# Editing a nanobody against a Mesorhizobium multi-ubiquitin domain-containing protein

The target was a multi-ubiquitin domain-containing protein from Mesorhizobium: MSGKYEFRYGDTKVDSDQEFMTGAQIKAAIKTLVPAFDPSQDLVLEGRGNDADQVITDDQSVDLSHKHGGPKQFFSRPPTNFGGRA

The starting nanobody, numbered sequentially along its chain, was: EVQLVESGGGVVQPGGSLRLSCAASGFTLSDSIMYWYRQAAGIERELIASIFPNDFAVYVKSVKGRFTISRDNSENTMYLQMNSLRAEDTGLYYCAKNKSDFEDSSGRLDFNVDYWGQGTLVTVSS

The two are predicted to dock like this:
């Protein structure tokens, strides 16, 4: 059976047996399936309706259940520049 | 020092099974993202499967349903169970460890591979 849970990265569907995945796990899954994936970029969860897009940190847990819509859609964005010059 | 040693490769007929081992030392395997790669003659090394500390695993389509990663934390060893083997599965199989690196205060992991084993050869032929 295709996975009980799924998410998307661009046009790539990722199946999961896990209801909850961290940002790091999501990145690792994408890296395995999408050779061009750059894990140094921010992983962003696309907002639905009026909801804003959300940057997902590596240790943040994401609920992949479909209770409130279809599969979650992710994309990559260049990291936010924090201006780390001393 | 980090070391990875693969074993369990061999010659098997199509439809057969093999179990590869990746014995790890110098780190706790269950705390790392671990990978299996393979390399057939004349092509680049390809990532075929990954596993995370909570046993979450991801497989490329060509092996999904036939290959299973597992690990034994008491032995600090990862396994790749390969079933229903095909001629196209022939190649050198490597285990690899994710590089963990803290570049800034964001806590972001570096997913580049930093350590490789020597490889174990799998040959599927009739």
């Amino acid at each position: 059976m295709s996975g009980k849970y799924e998410f998307r990265y661009g046009d790539t569907k990722v199946d999961s047996d896990q209801e909850f995945m961290t940002g790091a796990q999501i990145k690792a899954a994408i890296k395995t399936l999408v050779p061009a994936f750059d894990p140094s970029q921010d992983l962003v969860l696309e907002g639905r309706g009026n909801d804003a897009d959300q940057v997902i940190t590596d240790d943040q847990s994401v609920d992949l259940s479909h209770k409130h819509g279809g599969p979650k859609q992710f994309f990559s964005r260049p990291p936010t520049n924090f201006g780390g010059r001393a | 020092e980090v070391q990875l040693v693969e074993s369990g490769g061999g010659v098997v007929q199509p439809g057969g099974s093999l179990r590869l081992s990746c014995a790890a030392s110098g780190f706790t395997l269950s705390d790392s993202i671990m990978y299996w790669y393979r390399q057939a003659a004349g092509i680049e090394r390809e990532l075929i499967a990954s596993i995370f500390p909570n046993d979450f695993a991801v497989y490329v389509k060509s092996v999904k349903g036939r290959f299973t990663i597992s690990r034994d934390n008491s032995e600090n060893t990862m396994y790749l169970q390969m079933n229903s083997l095909r001629a196209e599965d022939t190649g050198l199989y490597y285990c690899a460890k994710n590089k963990s690196d803290f570049e800034d205060s964001s806590g972001r992991l570096d997913f580049n591979v930093d350590y490789w084993g020597q490889g174990t050869l799998v040959t599927v032929s009739s």

Every structure, and every verdict on whether an edit strengthened, weakened or preserved binding, was computed rather than measured.

1. The first round combined F56M and V58S in the nanobody's CDR2 with R108L in CDR3. F56 had rested on target Q18, M21 and Q25, and V58 on A29, T32 and L33. R108 had formed a salt bridge with target D42 and a hydrogen bond to the S40 backbone, close to the positive K27. The set was computed to be unfavorable and was dropped. The variant could not be placed reliably on the target, perhaps because it gave up both nonpolar packing and a charge pair.

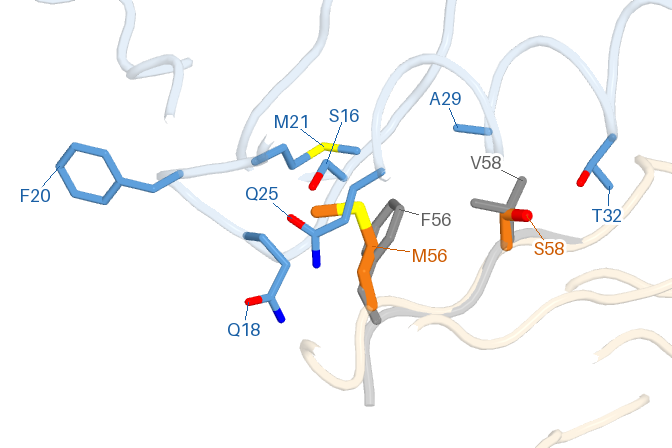
F56M and V58S laid onto the earlier pose, with old side chains in gray, new ones in orange and target residues, including Q18, M21, A29 and T32, in blue. Each close-up shows one of several predicted models, with close polar atoms joined by dashes; some don't hold up in repeat predictions, and the text doesn't count them.

2. S50T, Y59A and L109I came next. Binder S50 had hydrogen-bonded to target T32, Y59 had grazed target L33, and the L109 backbone had hydrogen-bonded to target D58. The edits were computed to be neutral, so the parent sequence stayed. T50 and I109 kept those bonds, I109 added contact with target A24, and A59 only brushed target T32 and L33. Threonine's hydroxyl probably stood in for serine's.

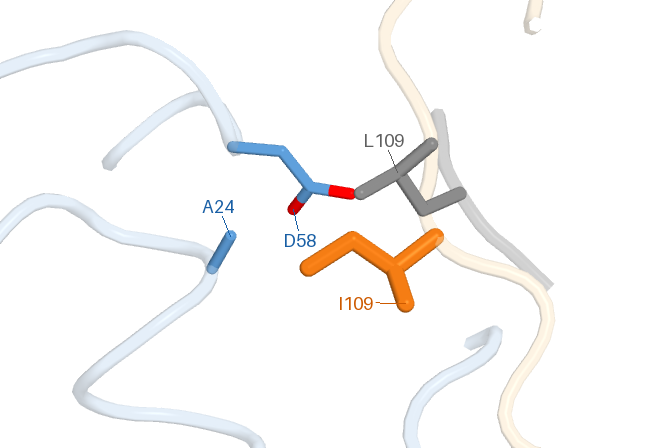
L109I beside target A24 and D58.

3. L109Y changed only the leucine whose backbone bonded to target D58. It was computed to be favorable and entered the parent sequence. Y109 kept the bond and lay against target A24 and D58, while binder F52 gained contact with target M21. A closer fit may have helped in this setting, though that did not establish a need for an aromatic ring.

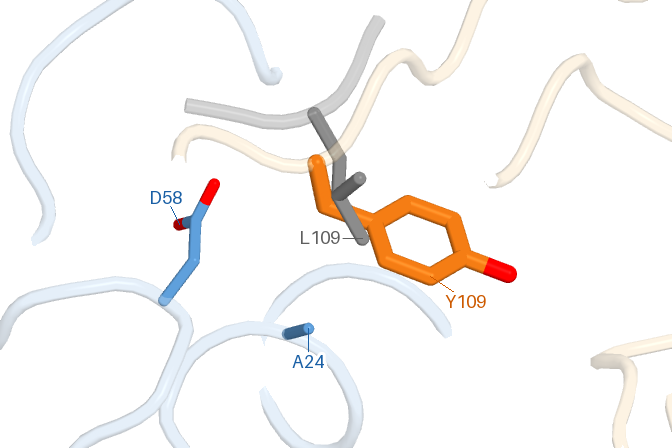
L109Y with target A24 and D58.

4. This round joined Y35V, S50D and F111Y. Binder Y35, in CDR1, had lightly touched target A28 and K31, S50 had bonded to target T32, and F111 had sat against target A24, K27, A28 and P39. The combination was computed to be strongly unfavorable and was discarded. No dependable bound arrangement emerged. A charge at 50 or a hydroxyl at 111 may have been costly to bury, but no edit could be singled out.

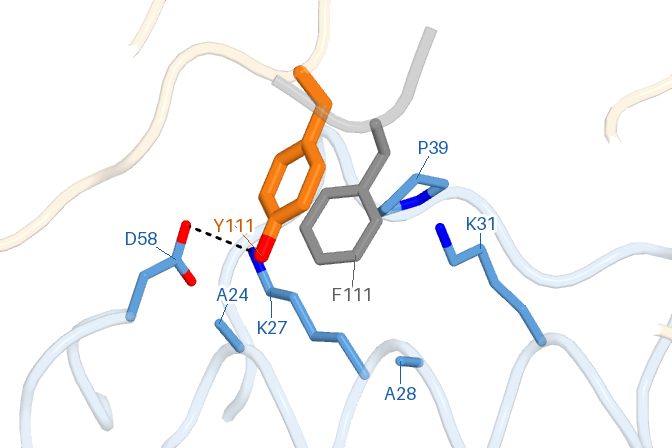
F111Y among target A24, K27, A28, K31, P39 and D58.

5. F111D, made alone, replaced the ring that lay on target A24, K27, A28 and P39. Its computed effect was strongly unfavorable, and the parent sequence kept F111. The variant had no convincing placement. Alanines, proline and the stem of a lysine offer a mostly nonpolar surface, which a short, charged aspartate probably could not cover well.

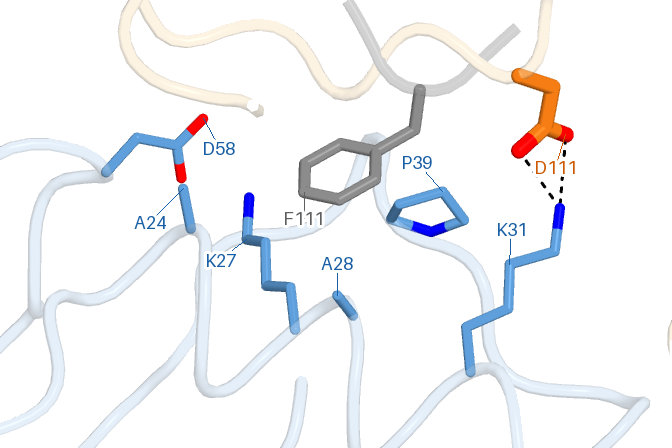
F111D with target A24, K27, A28, K31, P39 and D58.

6. D104Y altered a CDR3 residue that had no lasting contact with the target. The edit was computed to be neutral and was not kept. Tyrosine found no steady partner either, and binder F52 lost contact with target M21. Position 104 seemed to lie outside the working interface.

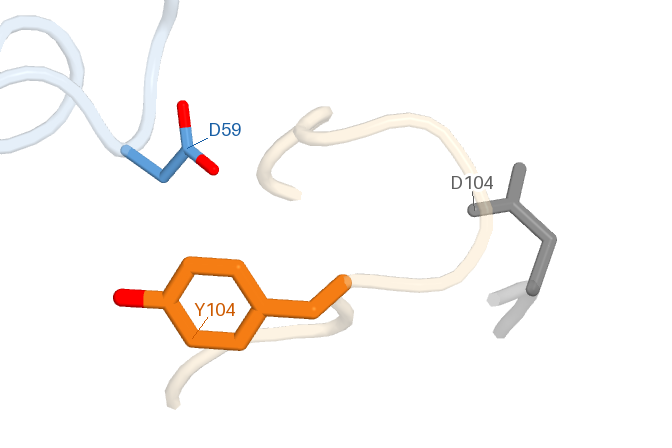
D104Y near target D59, with the old binder laid onto the new pose.

7. V58N put an amide where the binder's valine had nestled against target A29, T32 and L33. It was computed to be strongly unfavorable, so valine stayed. The complex could not be modelled with confidence. Asparagine would likely have had to shed water against this largely nonpolar helix face without gaining good hydrogen bonds in return.

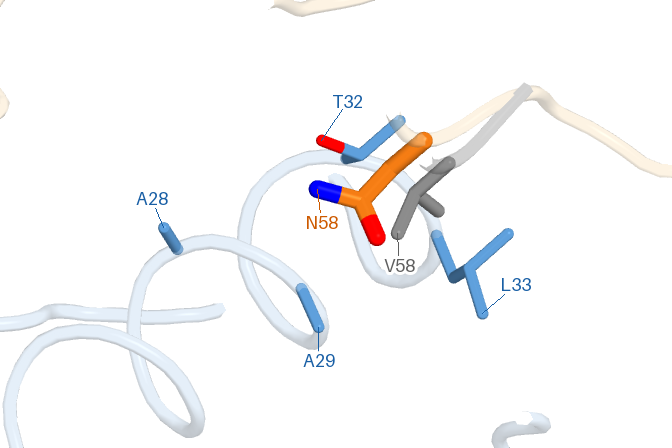
V58N beside target A28, A29, T32 and L33.

8. F52I replaced a CDR2 ring that had touched target M21, Q25, A28 and A29. The swap was computed to be favorable and was carried forward. I52 kept all of these but M21. Binder Y35 now leaned on target K31, and R108 regained its bond to the target S40 backbone, along with its closeness to K27. The smaller, branched side chain may have let neighboring residues settle better around the target helix.

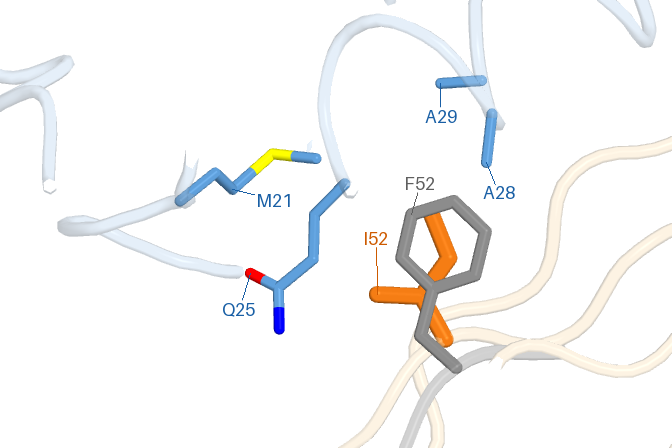
F52I against target M21, Q25, A28 and A29.

9. P53T, E103S and F111W were made together. Binder P53 had skimmed target Q18 and Q25, E103 had pressed against the likewise negative target D59, and F111 had covered target A24, K27, A28 and P39. The trio was computed to be strongly favorable, and all three joined the parent sequence. S103 hydrogen-bonded to D59, while W111 kept the old ring's contacts and added packing and a hydrogen bond with target D58. T53 remained peripheral. Binder N54 lost a bond to target Q18, and R108 drew away from target S40 and K27. Relief of charge repulsion and a larger ring able to donate a hydrogen bond were both plausible causes, but their shares could not be separated.

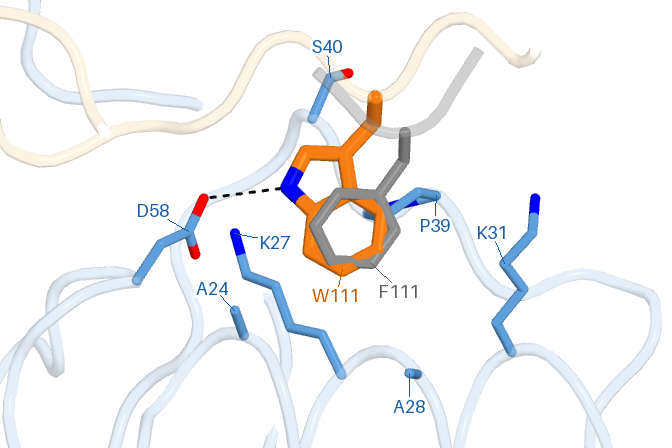
F111W among target A24, K27, A28, K31, P39, S40 and D58.

10. S106N edited a CDR3 serine that had made only glancing contact with target T57 and N81. The computed result was neutral, leaving the parent sequence unchanged. N106 just brushed T57, which suggested that either small polar residue could sit at this rim without contributing much.

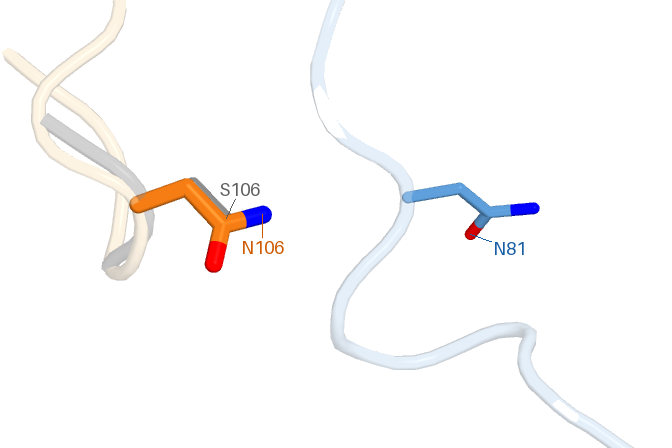
S106N near target N81.

11. Y109I removed the binder tyrosine that lay on target A24 and D58. This was computed to be neutral, and Y109 was retained. I109 lost A24 but still touched D58 and bonded to it through the backbone. The contacts did not explain why tyrosine had beaten leucine yet only matched isoleucine, although the surrounding sequence had changed in between.

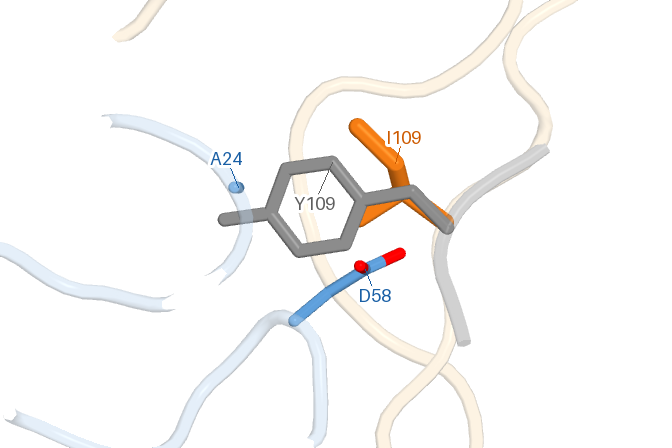
Y109I next to target A24 and D58.

12. F56R, S106N and Y109R followed. Binder F56 by then spread over target D15, S16, Q18 and M21, S106 grazed target T57 and N81, and Y109 rested on target A24 and D58. Together they were computed to be unfavorable and were set aside. R56 traded the ring's packing for a salt bridge with target D17, and binder I52 lost target A29. R109 preserved tyrosine's contacts, and N106 stayed marginal. Since S106N alone had been neutral, lost packing at 56 was the likeliest cause, though it was not isolated.

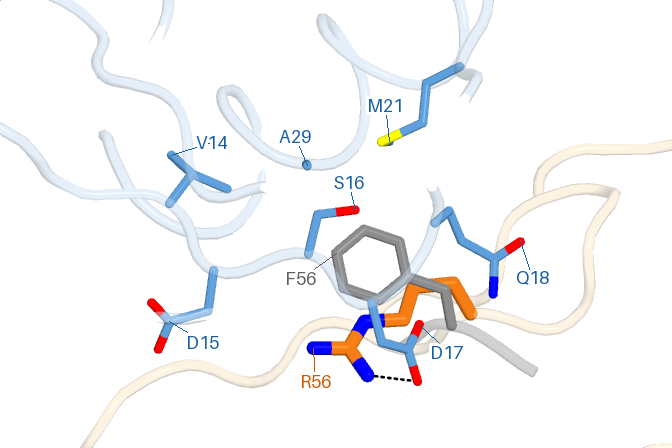
F56R with nearby target residues, including D15, S16, D17, Q18 and M21.

13. Y35D, S103D and R108D each introduced an aspartate. Binder Y35 had leaned on target K31, S103 had bonded to target D59, and R108 had paired with target D42. The round was computed to be strongly unfavorable, and none was kept. The nanobody shifted, D35 and D108 had no stable partners, and binder D103 and D101 ended up near target D58. Binder Y37 gained a bond to K31, but G107 lost its backbone bond to D58. Repulsion from the acidic target surface probably compounded the loss of the salt bridge.

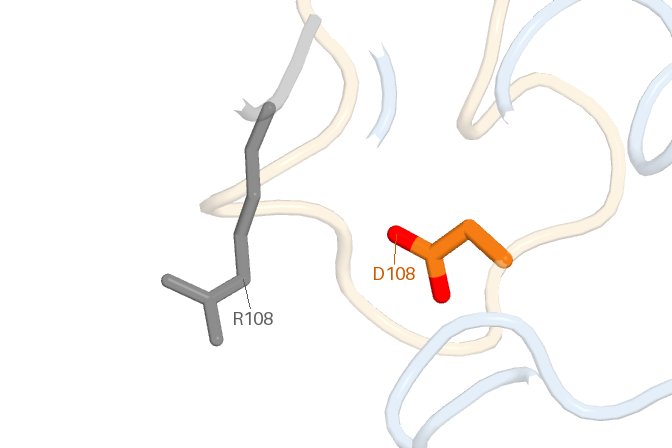
R108D with the old binder laid onto the new pose and no target residue near enough to draw.

14. S50A removed the binder hydroxyl that bonded to target T32. It was computed to be unfavorable, and serine remained. A50 scarcely reached T32, although binder I33 and Y35 picked up contacts with target Q25 and A28, respectively. Together with the tolerance of threonine in round 2, this suggested that the hydrogen bond mattered.

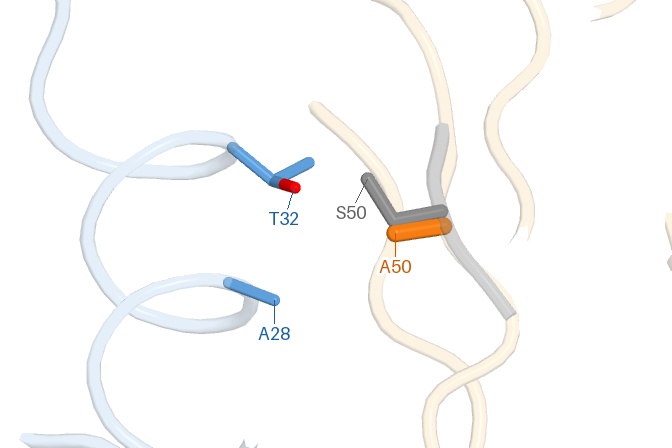
S50A beside target A28 and T32.

15. W111V shrank the side chain that spanned target A24, K27, A28, P39 and D58. The edit was computed to be strongly unfavorable and was not adopted. V111 reached only P39. Binder I52 also lost target A29, and S103 its bond to target D59, despite added contacts from binder I33 and Y35. Being nonpolar was apparently not enough here, as the site seemed to need a broad ring.

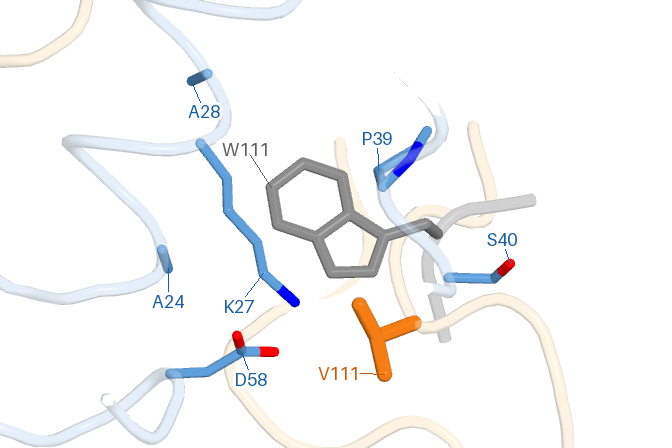
W111V among target A24, K27, A28, P39, S40 and D58.

16. G107D added a side chain where the CDR3 backbone had hydrogen-bonded to the backbone of target D58. The computed outcome was unfavorable, so glycine stayed. D107 lost that bond and merely skirted target T57, D58 and D59. Binder S103 lost its bond to D59, and Y35 its contact with target K31. Glycine may have allowed a close approach that a bulkier, negative residue could not make beside two aspartates.

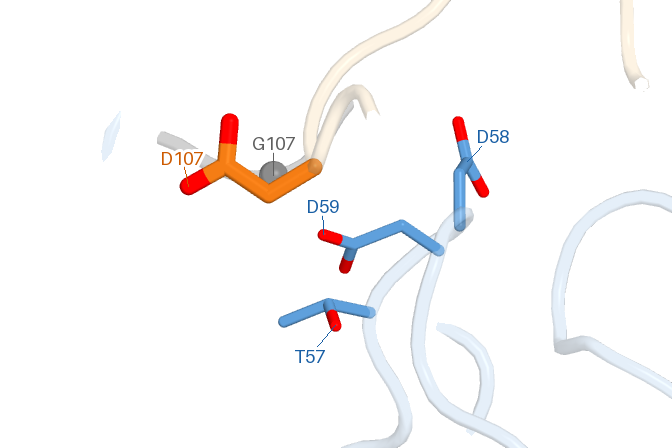
G107D alongside target T57, D58 and D59.

17. V58L lengthened the binder side chain that sat on target A29, T32 and L33. It was computed to be unfavorable, and the parent sequence stood. L58 touched the same residues, while binder I33 moved from target A24 to Q25. These contacts offered no clear explanation, though leucine's extra reach may have nudged the nanobody along the helix.

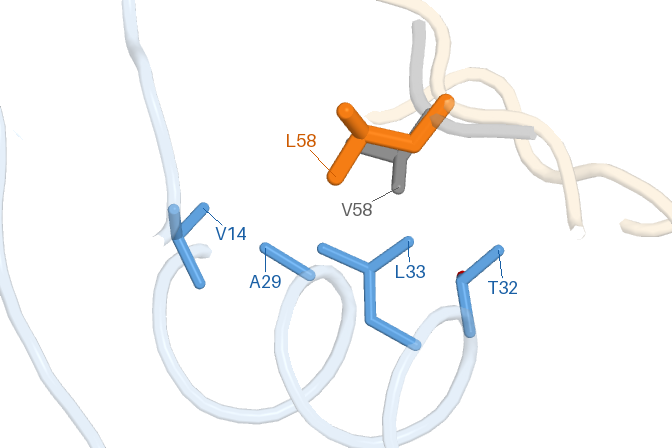
V58L with target V14, A29, T32 and L33.

The best design was the one from round 9, carrying F52I, P53T, E103S, L109Y and F111W. It was computed to be far more favorable than the start, and its interface was predicted with confidence.

Its sequence was: EVQLVESGGGVVQPGGSLRLSCAASGFTLSDSIMYWYRQAAGIERELIASIITNDFAVYVKSVKGRFTISRDNSENTMYLQMNSLRAEDTGLYYCAKNKSDFSDSSGRYDWNVDYWGQGTLVTVSS

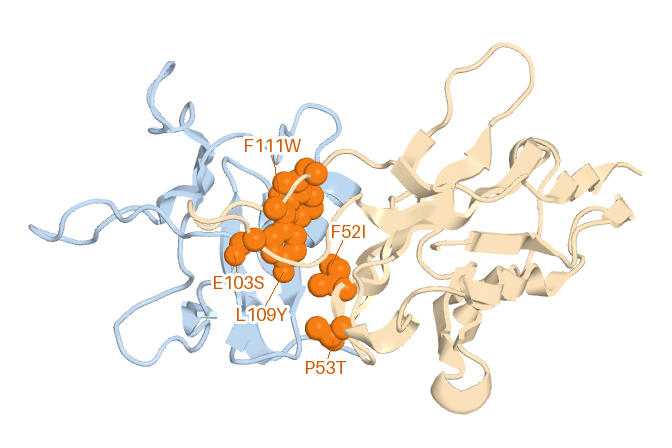
The final complex, with the target in pale blue, the binder in pale orange and side chains that differ from the start as orange spheres.

On the target helix from A24 to L33, the predictions favored closely fitted nonpolar side chains. Binder position 111 did best with a large ring, with tryptophan reaching from the helix to target P39 and D58, whereas valine and aspartate were very costly. Isoleucine was preferred to phenylalanine at 52, and valine to asparagine or leucine at 58. Position 50 suited a small residue with a hydroxyl for target T32. Binder I33, Y35 and L47 completed the helix contacts, and F56 covered the neighboring target D15, S16, Q18 and M21.

Around the target's acidic D42, D58 and D59, the predictions favored hydrogen bonds and complementary charge: a neutral serine at binder position 103, glycine at 107 and arginine at 108, although only the glycine was tested alone. Position 109 kept its backbone bond with varied side chains, and the edits at 104 and 106 made little difference. The predictions argued against placing negative charge opposite those aspartates, trading nonpolar packing for polar groups, and adding bulk where a compact side chain already fitted.